Reading a nanobody interface, step by step

The target is an FkbM family methyltransferase from Tannerella serpentiformis: MVFEKSEEVDVRTIDSWAAENKVTRIDAMWLDMQGSECATLQASPVIMKTVQVLYTEVNFEETYEGCILYDEYKEWLYSLGFKLVKSEFRWKEQGNALFVRQ

The starting binder is a nanobody of 118 residues: EVQLVESGGGLVQPGGSLRLSCTASGMIDNISSMGWYRQAPGNQRELAATITSRGLEIYADSVKGRFTISRDKNTVYLQMNSLKPEDTAVYYCHLRQSYYGYYDEDYWGQGTQVTVSS

Folding the sequences together gives this model.
Amino acid sequence: MVFEKSEEVDVRTIDSWAAENKVTRIDAMWLDMQGSECATLQASPVIMKTVQVLYTEVNFEETYEGCILYDEYKEWLYSLGFKLVKSEFRWKEQGNALFVRQ
Amino acid sequence: EVQLVESGGGLVQPGGSLRLSCTASGMIDNISSMGWYRQAPGNQRELAATITSRGLEIYADSVKGRFTISRDKNTVYLQMNSLKPEDTAVYYCHLRQSYYGYYDEDYWGQGTQVTVSS
């Protein structure tokens, strides 16, 4: 990803956005971030602890440079107490998965 | 069918070390991860450590820096250093075979008790 024209761009974590907007919890999320989903969630542990349902794009191959693959993303979510409820292929490289916190 | 046999559990003093091992046998095809989950009395089974087919190691926060997972073919090892009373649990070997988009096959060992007590 390339930031355009060296402009000042405020980068927000979900935690910082939530604090700024006085949001204390997010029960459900839908993510399609082109391989950045896991890193984005890992950068926001406060809100992530409140998430109960996560519907997220997953990658079976490195469709985006350096993206986490399904097995690793899934194992990390399992480490946080999520369970995989449903997964779907959209193509052999990508799909979507629904996780629910136990 | 896959069978998992754990060994290496036992009683150890706080600050001590144990090394768990687990060997998988049977119909092993497409391993996506092997690792260790643990369950203390009254708690749900939780991940301690797992290693993916690509060699990515994932640890629970509570064990990072103290536990090291490794894998040699169908055998996974967990080196547990600087053990604490809160590490007391039954440790279950886990193997996942994954057929993305369709299903996971999860296999569990019988469990080996780790007790950390003075």

The site centers on a target helix carrying Y70, D71, E72, K74, E75, W76, Y78 and S79. Around it lie Q42 on another helix, the strand residues K83, L84 and S87, and the loop residues F60, I68, L69 and F89. Numbering runs sequentially along each chain and follows no antibody scheme.

Every structure and change in binding described here is a model's prediction, and none has been measured. Each step makes one or more substitutions in the incumbent, the best design so far, and is judged against it. The first incumbent is the starting nanobody, which the model cannot place on the target with confidence.

Step 1. What does G101D do in the binder's third binding loop, CDR3?

Result: By the model, binding is about as likely as before. The aspartate rests against the target's F89, but that contact brings no clear benefit, and the starting design remains the incumbent.

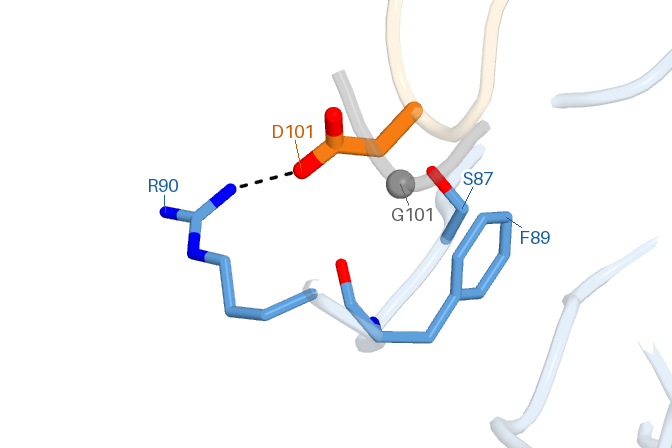
G101D near target residues S87, F89 and R90, with the old side chain in gray, the new one in orange and the target's residues in blue. Only one of the repeated predictions is pictured each time, with dashes for its possible hydrogen bonds; some don't hold up in repeat predictions, and the text doesn't count them.

Step 2. How does the binder fare with L56Y in CDR2?

Result: It is more likely to bind, by the model. The leucine version has no reliable placement, whereas Y56 lies against E72 on the target's helix. Tyrosine offers a broad ring with a polar tip, which may suit this partly charged surface better than leucine does. L56Y is carried forward.

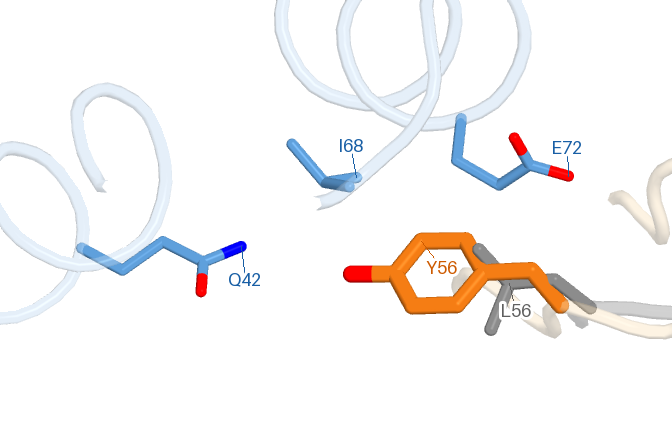
L56Y beside the target's Q42, I68 and E72.

Step 3. What follows from S32N+R54L+Y56H, spanning CDR1 and CDR2?

Result: The model finds binding far less likely, and the incumbent stays. Beforehand, the binder's S32 touches the target's D71, R54 lies against L69 and E72, and Y56 also meets E72. Afterward, no dependable pose remains. Removing a positive charge beside an acidic patch is a plausible cause, but the three substitutions cannot be judged separately here.

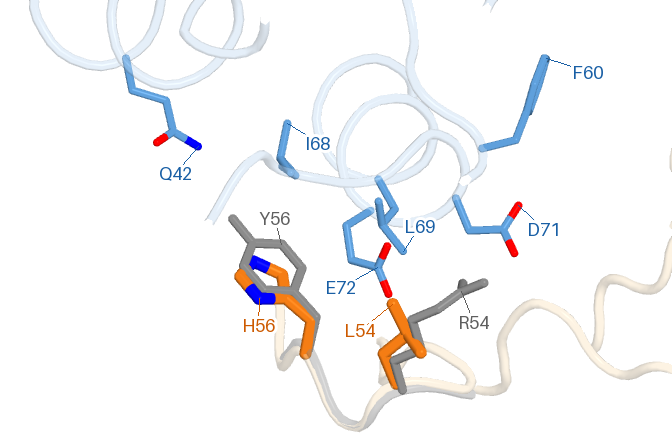
R54L and Y56H laid onto the earlier design's pose, near target residues Q42, I68, L69, D71 and E72.

Step 4. What happens with S33K in CDR1?

Result: This variant is far less likely to bind, by the model, and is dropped. S33 sits against the target's E75 and hydrogen bonds to it, while the lysine version cannot be placed with confidence. A positive charge near glutamate looks attractive on paper, but lysine is probably too long for a spot that serine already reaches across.

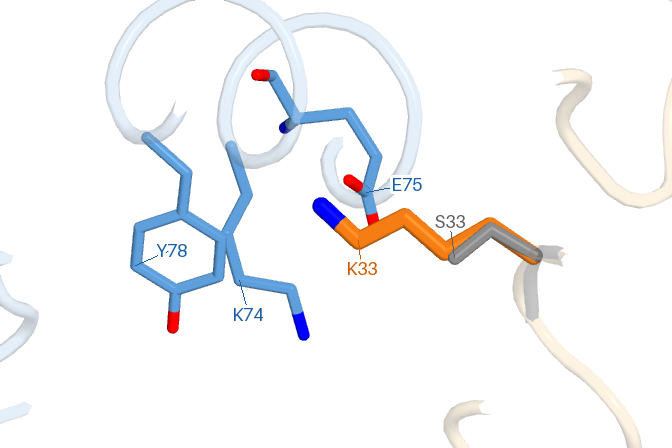
S33K overlaid on the earlier design's pose, with the target's K74, E75 and Y78.

Step 5. How does D104Q in CDR3 affect the design?

Result: Predicted binding becomes far less likely, so D104 stays. The aspartate forms a salt bridge with the target's K74 and a hydrogen bond with Y78, and the glutamine variant has no settled pose. Glutamine can still hydrogen bond, but it is neutral and longer, suggesting that charge, reach or both matter here.

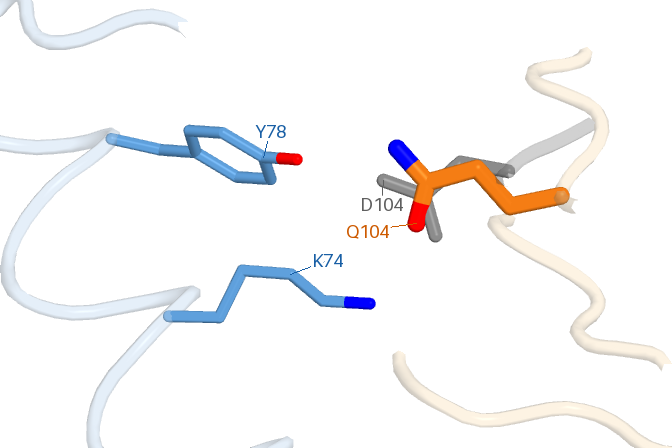
D104Q placed on the earlier design's pose, next to the target's K74 and Y78.

Step 6. What comes of Y102W, also in CDR3?

Result: The model sees little change in the likelihood of binding. Y102 leans on the target's F89, and the larger tryptophan extends that contact to S87 and E88. Touching more of the target does not by itself improve a design, and the incumbent keeps its tyrosine.

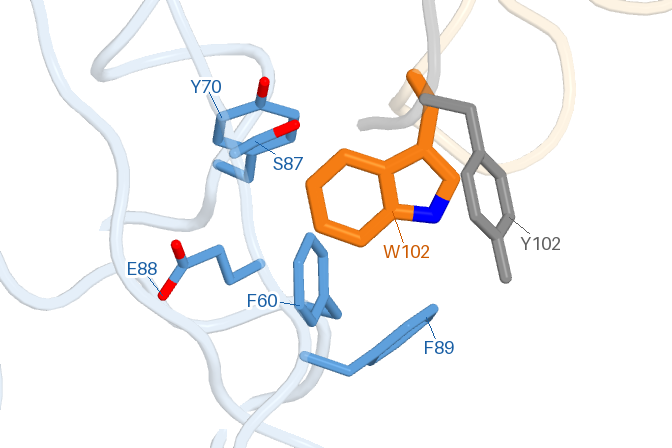
Y102W with target residues F60, Y70, S87, E88 and F89.

Step 7. Where does S53R in CDR2 leave the binder?

Result: It is about as likely to bind as the incumbent, by the model, and the substitution is not kept. S53 has no lasting contact with the target, whereas arginine forms a salt bridge with D71. The binder's R54 also gains a salt bridge to the target's E62 and a hydrogen bond to the backbone of C67. However, hydrogen bonds from the binder's T52 to E72 and from its G101 backbone to S87 disappear, so gains and losses may cancel.

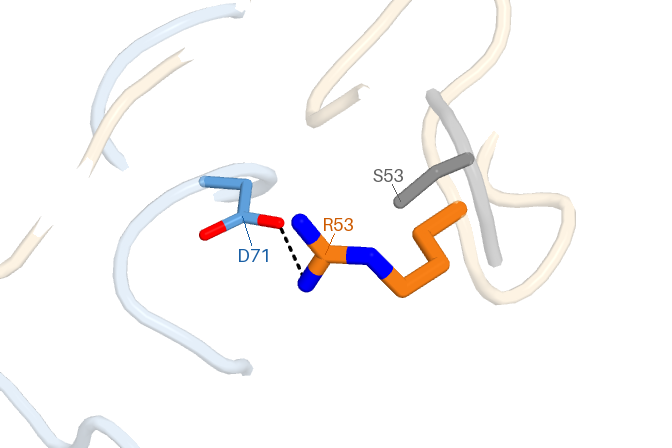
S53R and the target's D71.

Step 8. What is the effect of R96H in CDR3?

Result: Binding is more likely, by the model, and R96H joins the incumbent. Arginine forms a salt bridge with the target's E75 and touches Y78. Histidine keeps the Y78 contact while both pressing against E75 and hydrogen bonding to it.

Elsewhere, the binder's S32 trades contact with D71 for a hydrogen bond to K74, its Y100 meets Y70, and its D104 settles against Y78. The D104 salt bridge to K74 and the G101 backbone bond to S87 are lost. A compact polar ring may let the surfaces fit together better.

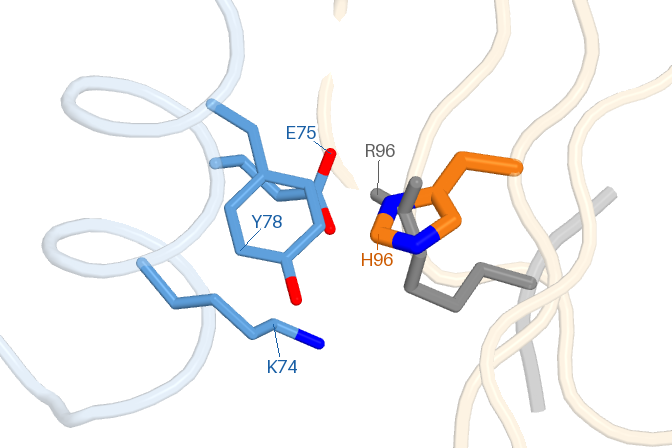
R96H among the target's K74, E75 and Y78.

Step 9. How does T52Y+R54I+Y100T, across CDR2 and CDR3, compare?

Result: The model rates it far less likely to bind, and it is set aside. In the incumbent, T52 hydrogen bonds to the target's E72 and touches E75, R54 lies along L69 and forms salt bridges with D71 and E72, and Y100 nestles against F60, Y70 and F89. The variant has no trustworthy pose. It adds bulk, removes a charge and removes an aromatic ring all at once, and any of these could be responsible.

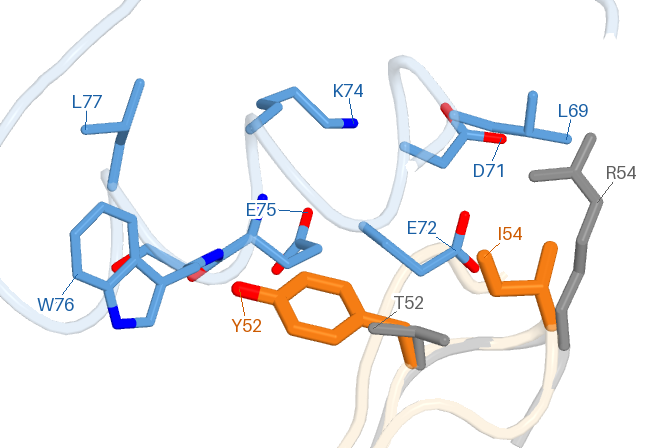
R54I and T52Y laid onto the earlier design's pose, near target residues including L69, D71, E72 and E75.

Step 10. What does S32H do in CDR1?

Result: It makes binding far less likely, by the model, so serine is retained. S32 hydrogen bonds to the target's K74 and touches E75, but with histidine the model cannot settle on a placement. The ring may be too bulky this close to the helix.

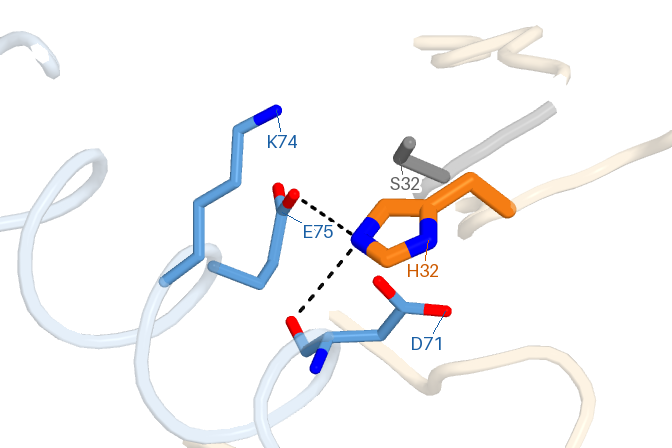
S32H with the target's D71, K74 and E75.

Step 11. What about Y56F in CDR2?

Result: The variant is less likely to bind, by the model, and Y56 stays. In the incumbent, tyrosine hydrogen bonds to the target's Q42 and rests on I68 and E72. Phenylalanine keeps only the E72 contact, and the binder's R54 loses touch with L69. Since the two side chains differ only by a hydroxyl, its bond to Q42 probably helps position this loop.

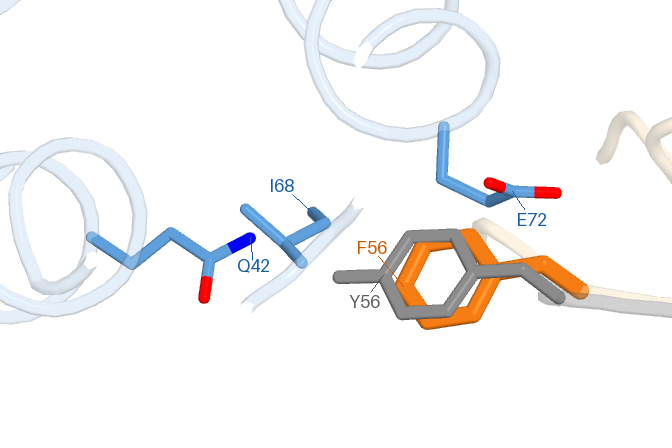
Y56F near the target's Q42, I68 and E72.

Step 12. How does G101D in CDR3 fare on the present incumbent?

Result: By the model, the design is now more likely to bind, and G101D is carried forward. Glycine only grazes the target's L84, while aspartate hydrogen bonds to S87 and lies against S87 and F89. The backbone of the binder's Y100 gains hydrogen bonds to Y70 and K74, though its packing against Y70 goes. The binder's S32 also loses its bond to K74, and R54 its contact with L69.

The same substitution makes no clear difference in step 1. Its value evidently depends on context, perhaps because Y56 and H96 now hold the binder where aspartate can reach S87.

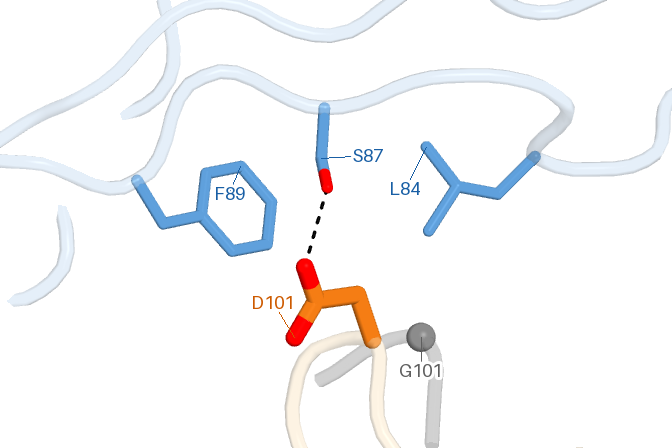
G101D beside the target's L84, S87 and F89.

Step 13. What happens with S33N+S53R+D106E, one substitution in each binding loop?

Result: The combination is more likely to bind, by the model, and becomes the incumbent. N33 preserves serine's contacts with the target's E75 and adds a hydrogen bond to D71. R53 forms a salt bridge with D71, where serine has no steady partner. E106 keeps aspartate's salt bridge to the target's K83 and, being longer, also reaches Y78.

The binder's framework residue Y37 now meets S79, while its S32 leaves E75. Its R54 regains L69 but gives up its salt bridge to D71 and its packing against E72. This step alone cannot show which substitution provides the gain.

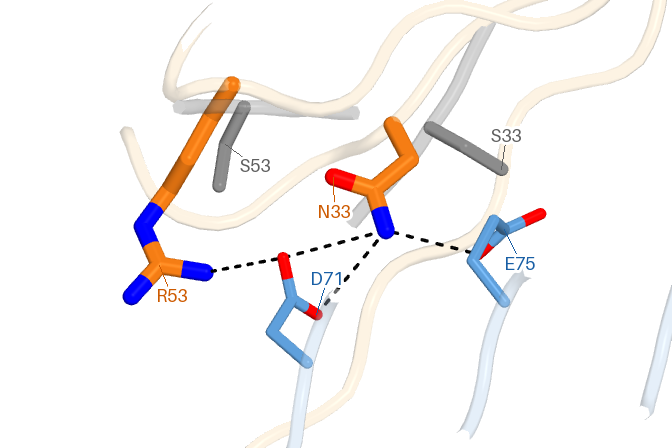
S33N and S53R with the target's D71 and E75.

Step 14. How does the design respond to H96F in CDR3?

Result: Binding is far less likely in the model, and the incumbent stands. H96 hydrogen bonds to the target's E75 and fits against E75 and Y78, whereas the phenylalanine variant lacks a reliable pose. Phenylalanine supplies a ring but no hydrogen bond donor, which may leave the glutamate beside a greasy surface.

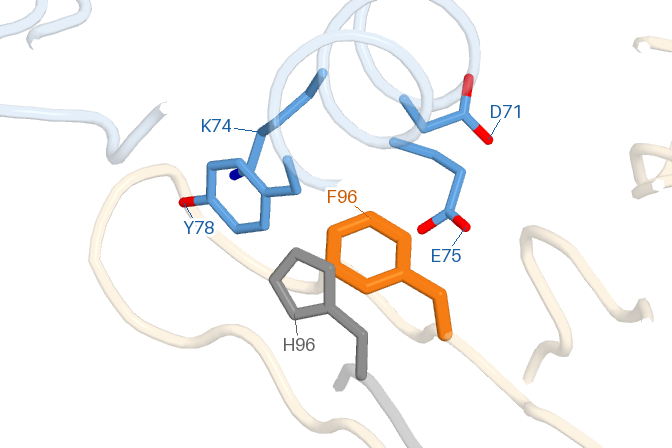
H96F near the target's D71, K74, E75 and Y78.

Step 15. What does H96W do at the same position?

Result: The model judges this variant far less likely to bind too, and histidine stays. Tryptophan touches the target's K74, E75 and Y78 but does not reproduce the hydrogen bond to E75. The binder's T50 picks up a bond to E75, while N33 and T52 stop packing against that residue and the Y100 backbone loses its bond to Y70. Both arginine and histidine make polar contact with E75, so that interaction seems to matter more than having a ring.

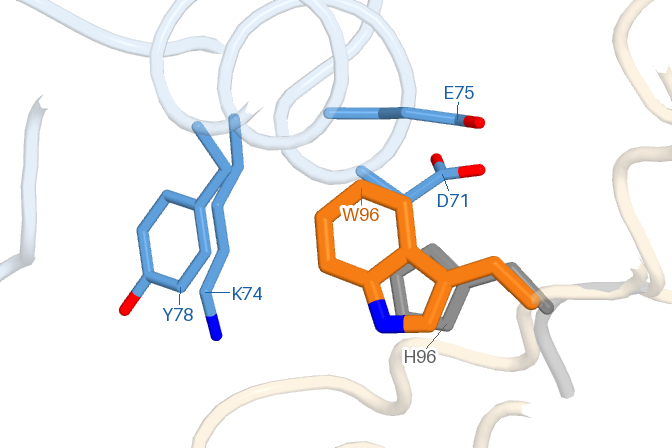
H96W with the old binder laid onto the new pose, showing the target's D71, K74, E75 and Y78.

Step 16. What follows from N33S, which returns this CDR1 position to serine?

Result: The design is less likely to bind, by the model, so N33 is kept. Serine still bonds to the target's E75 but misses D71, and the binder's Y37 parts from S79. A new hydrogen bond from the binder's S32 to E75 and renewed packing of R54 against E72 do not compensate. This isolates one part of step 13: asparagine contributes, probably by spanning D71 and E75.

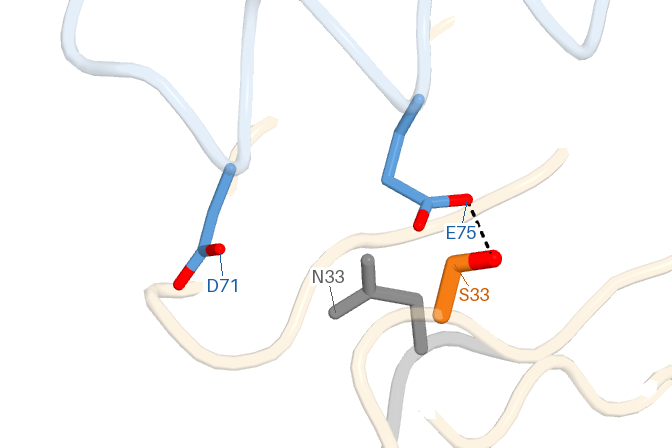
N33S beside the target's D71 and E75.

Step 17. What is the effect of T52N in CDR2?

Result: Predicted binding is far less likely, and T52 remains. Threonine hydrogen bonds to the target's E72 and fits against E72 and E75, while the asparagine variant cannot be placed reliably. Both residues are polar, so threonine's short, branched shape may be what suits this spot.

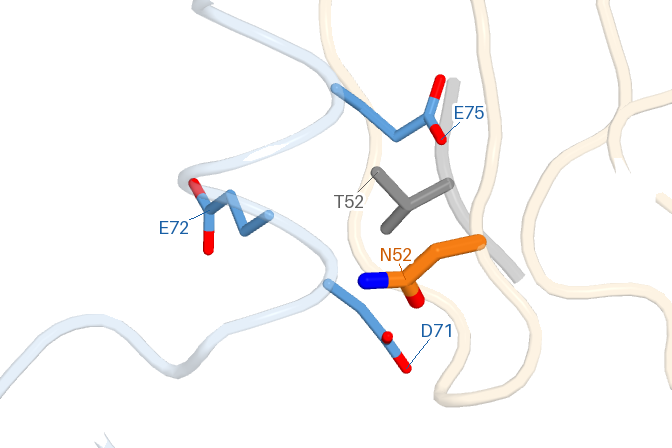
T52N with the target's D71, E72 and E75.

The best design overall is the incumbent from step 13, which carries S33N+S53R+L56Y+R96H+G101D+D106E. By the model, it is far more likely to bind than the starting nanobody, and its interface is predicted with confidence.

Its sequence is: EVQLVESGGGLVQPGGSLRLSCTASGMIDNISNMGWYRQAPGNQRELAATITRRGYEIYADSVKGRFTISRDKNTVYLQMNSLKPEDTAVYYCHLHQSYYDYYDEEYWGQGTQVTVSS

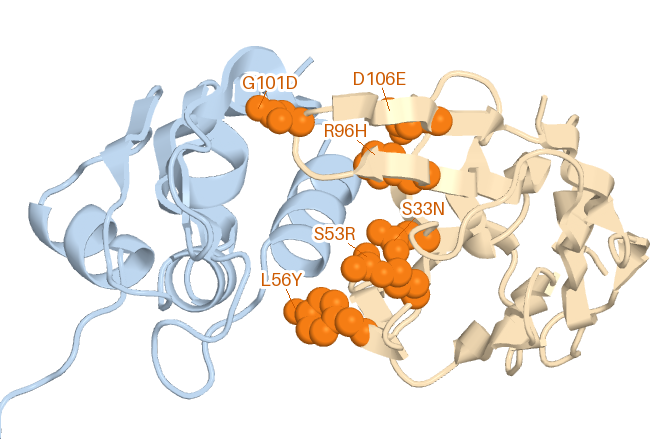
The whole final complex, with the target in pale blue, the binder in pale orange and the side chains that differ from the start as orange spheres.

The predictions favor a binder that meets the target's acidic D71, E72 and E75 with well-sized polar side chains: asparagine at 33, threonine at 52 and histidine at 96, with a small serine at 32. Arginines at 53 and 54 supply salt bridges, although neither is shown to help on its own. Position 56 does best with tyrosine, whose hydroxyl reaches the target's Q42. Further along the helix, the binder's I58 covers E75 and W76, and its Y37 and L47 meet S79.

In CDR3, the favored design sets aromatic Y100 against the target's F60 and F89, and acidic residues against polar or basic partners: D101 with S87, D104 with K74 and Y78, and E106 with K83. The predictions argue against bulky residues at 32 and 33, phenylalanine or tryptophan at 96, and even the modest-looking T52N, Y56F and D104Q. On this surface, they favor a side chain whose size and hydrogen bonding fit its position over one that merely adds charge or contact area.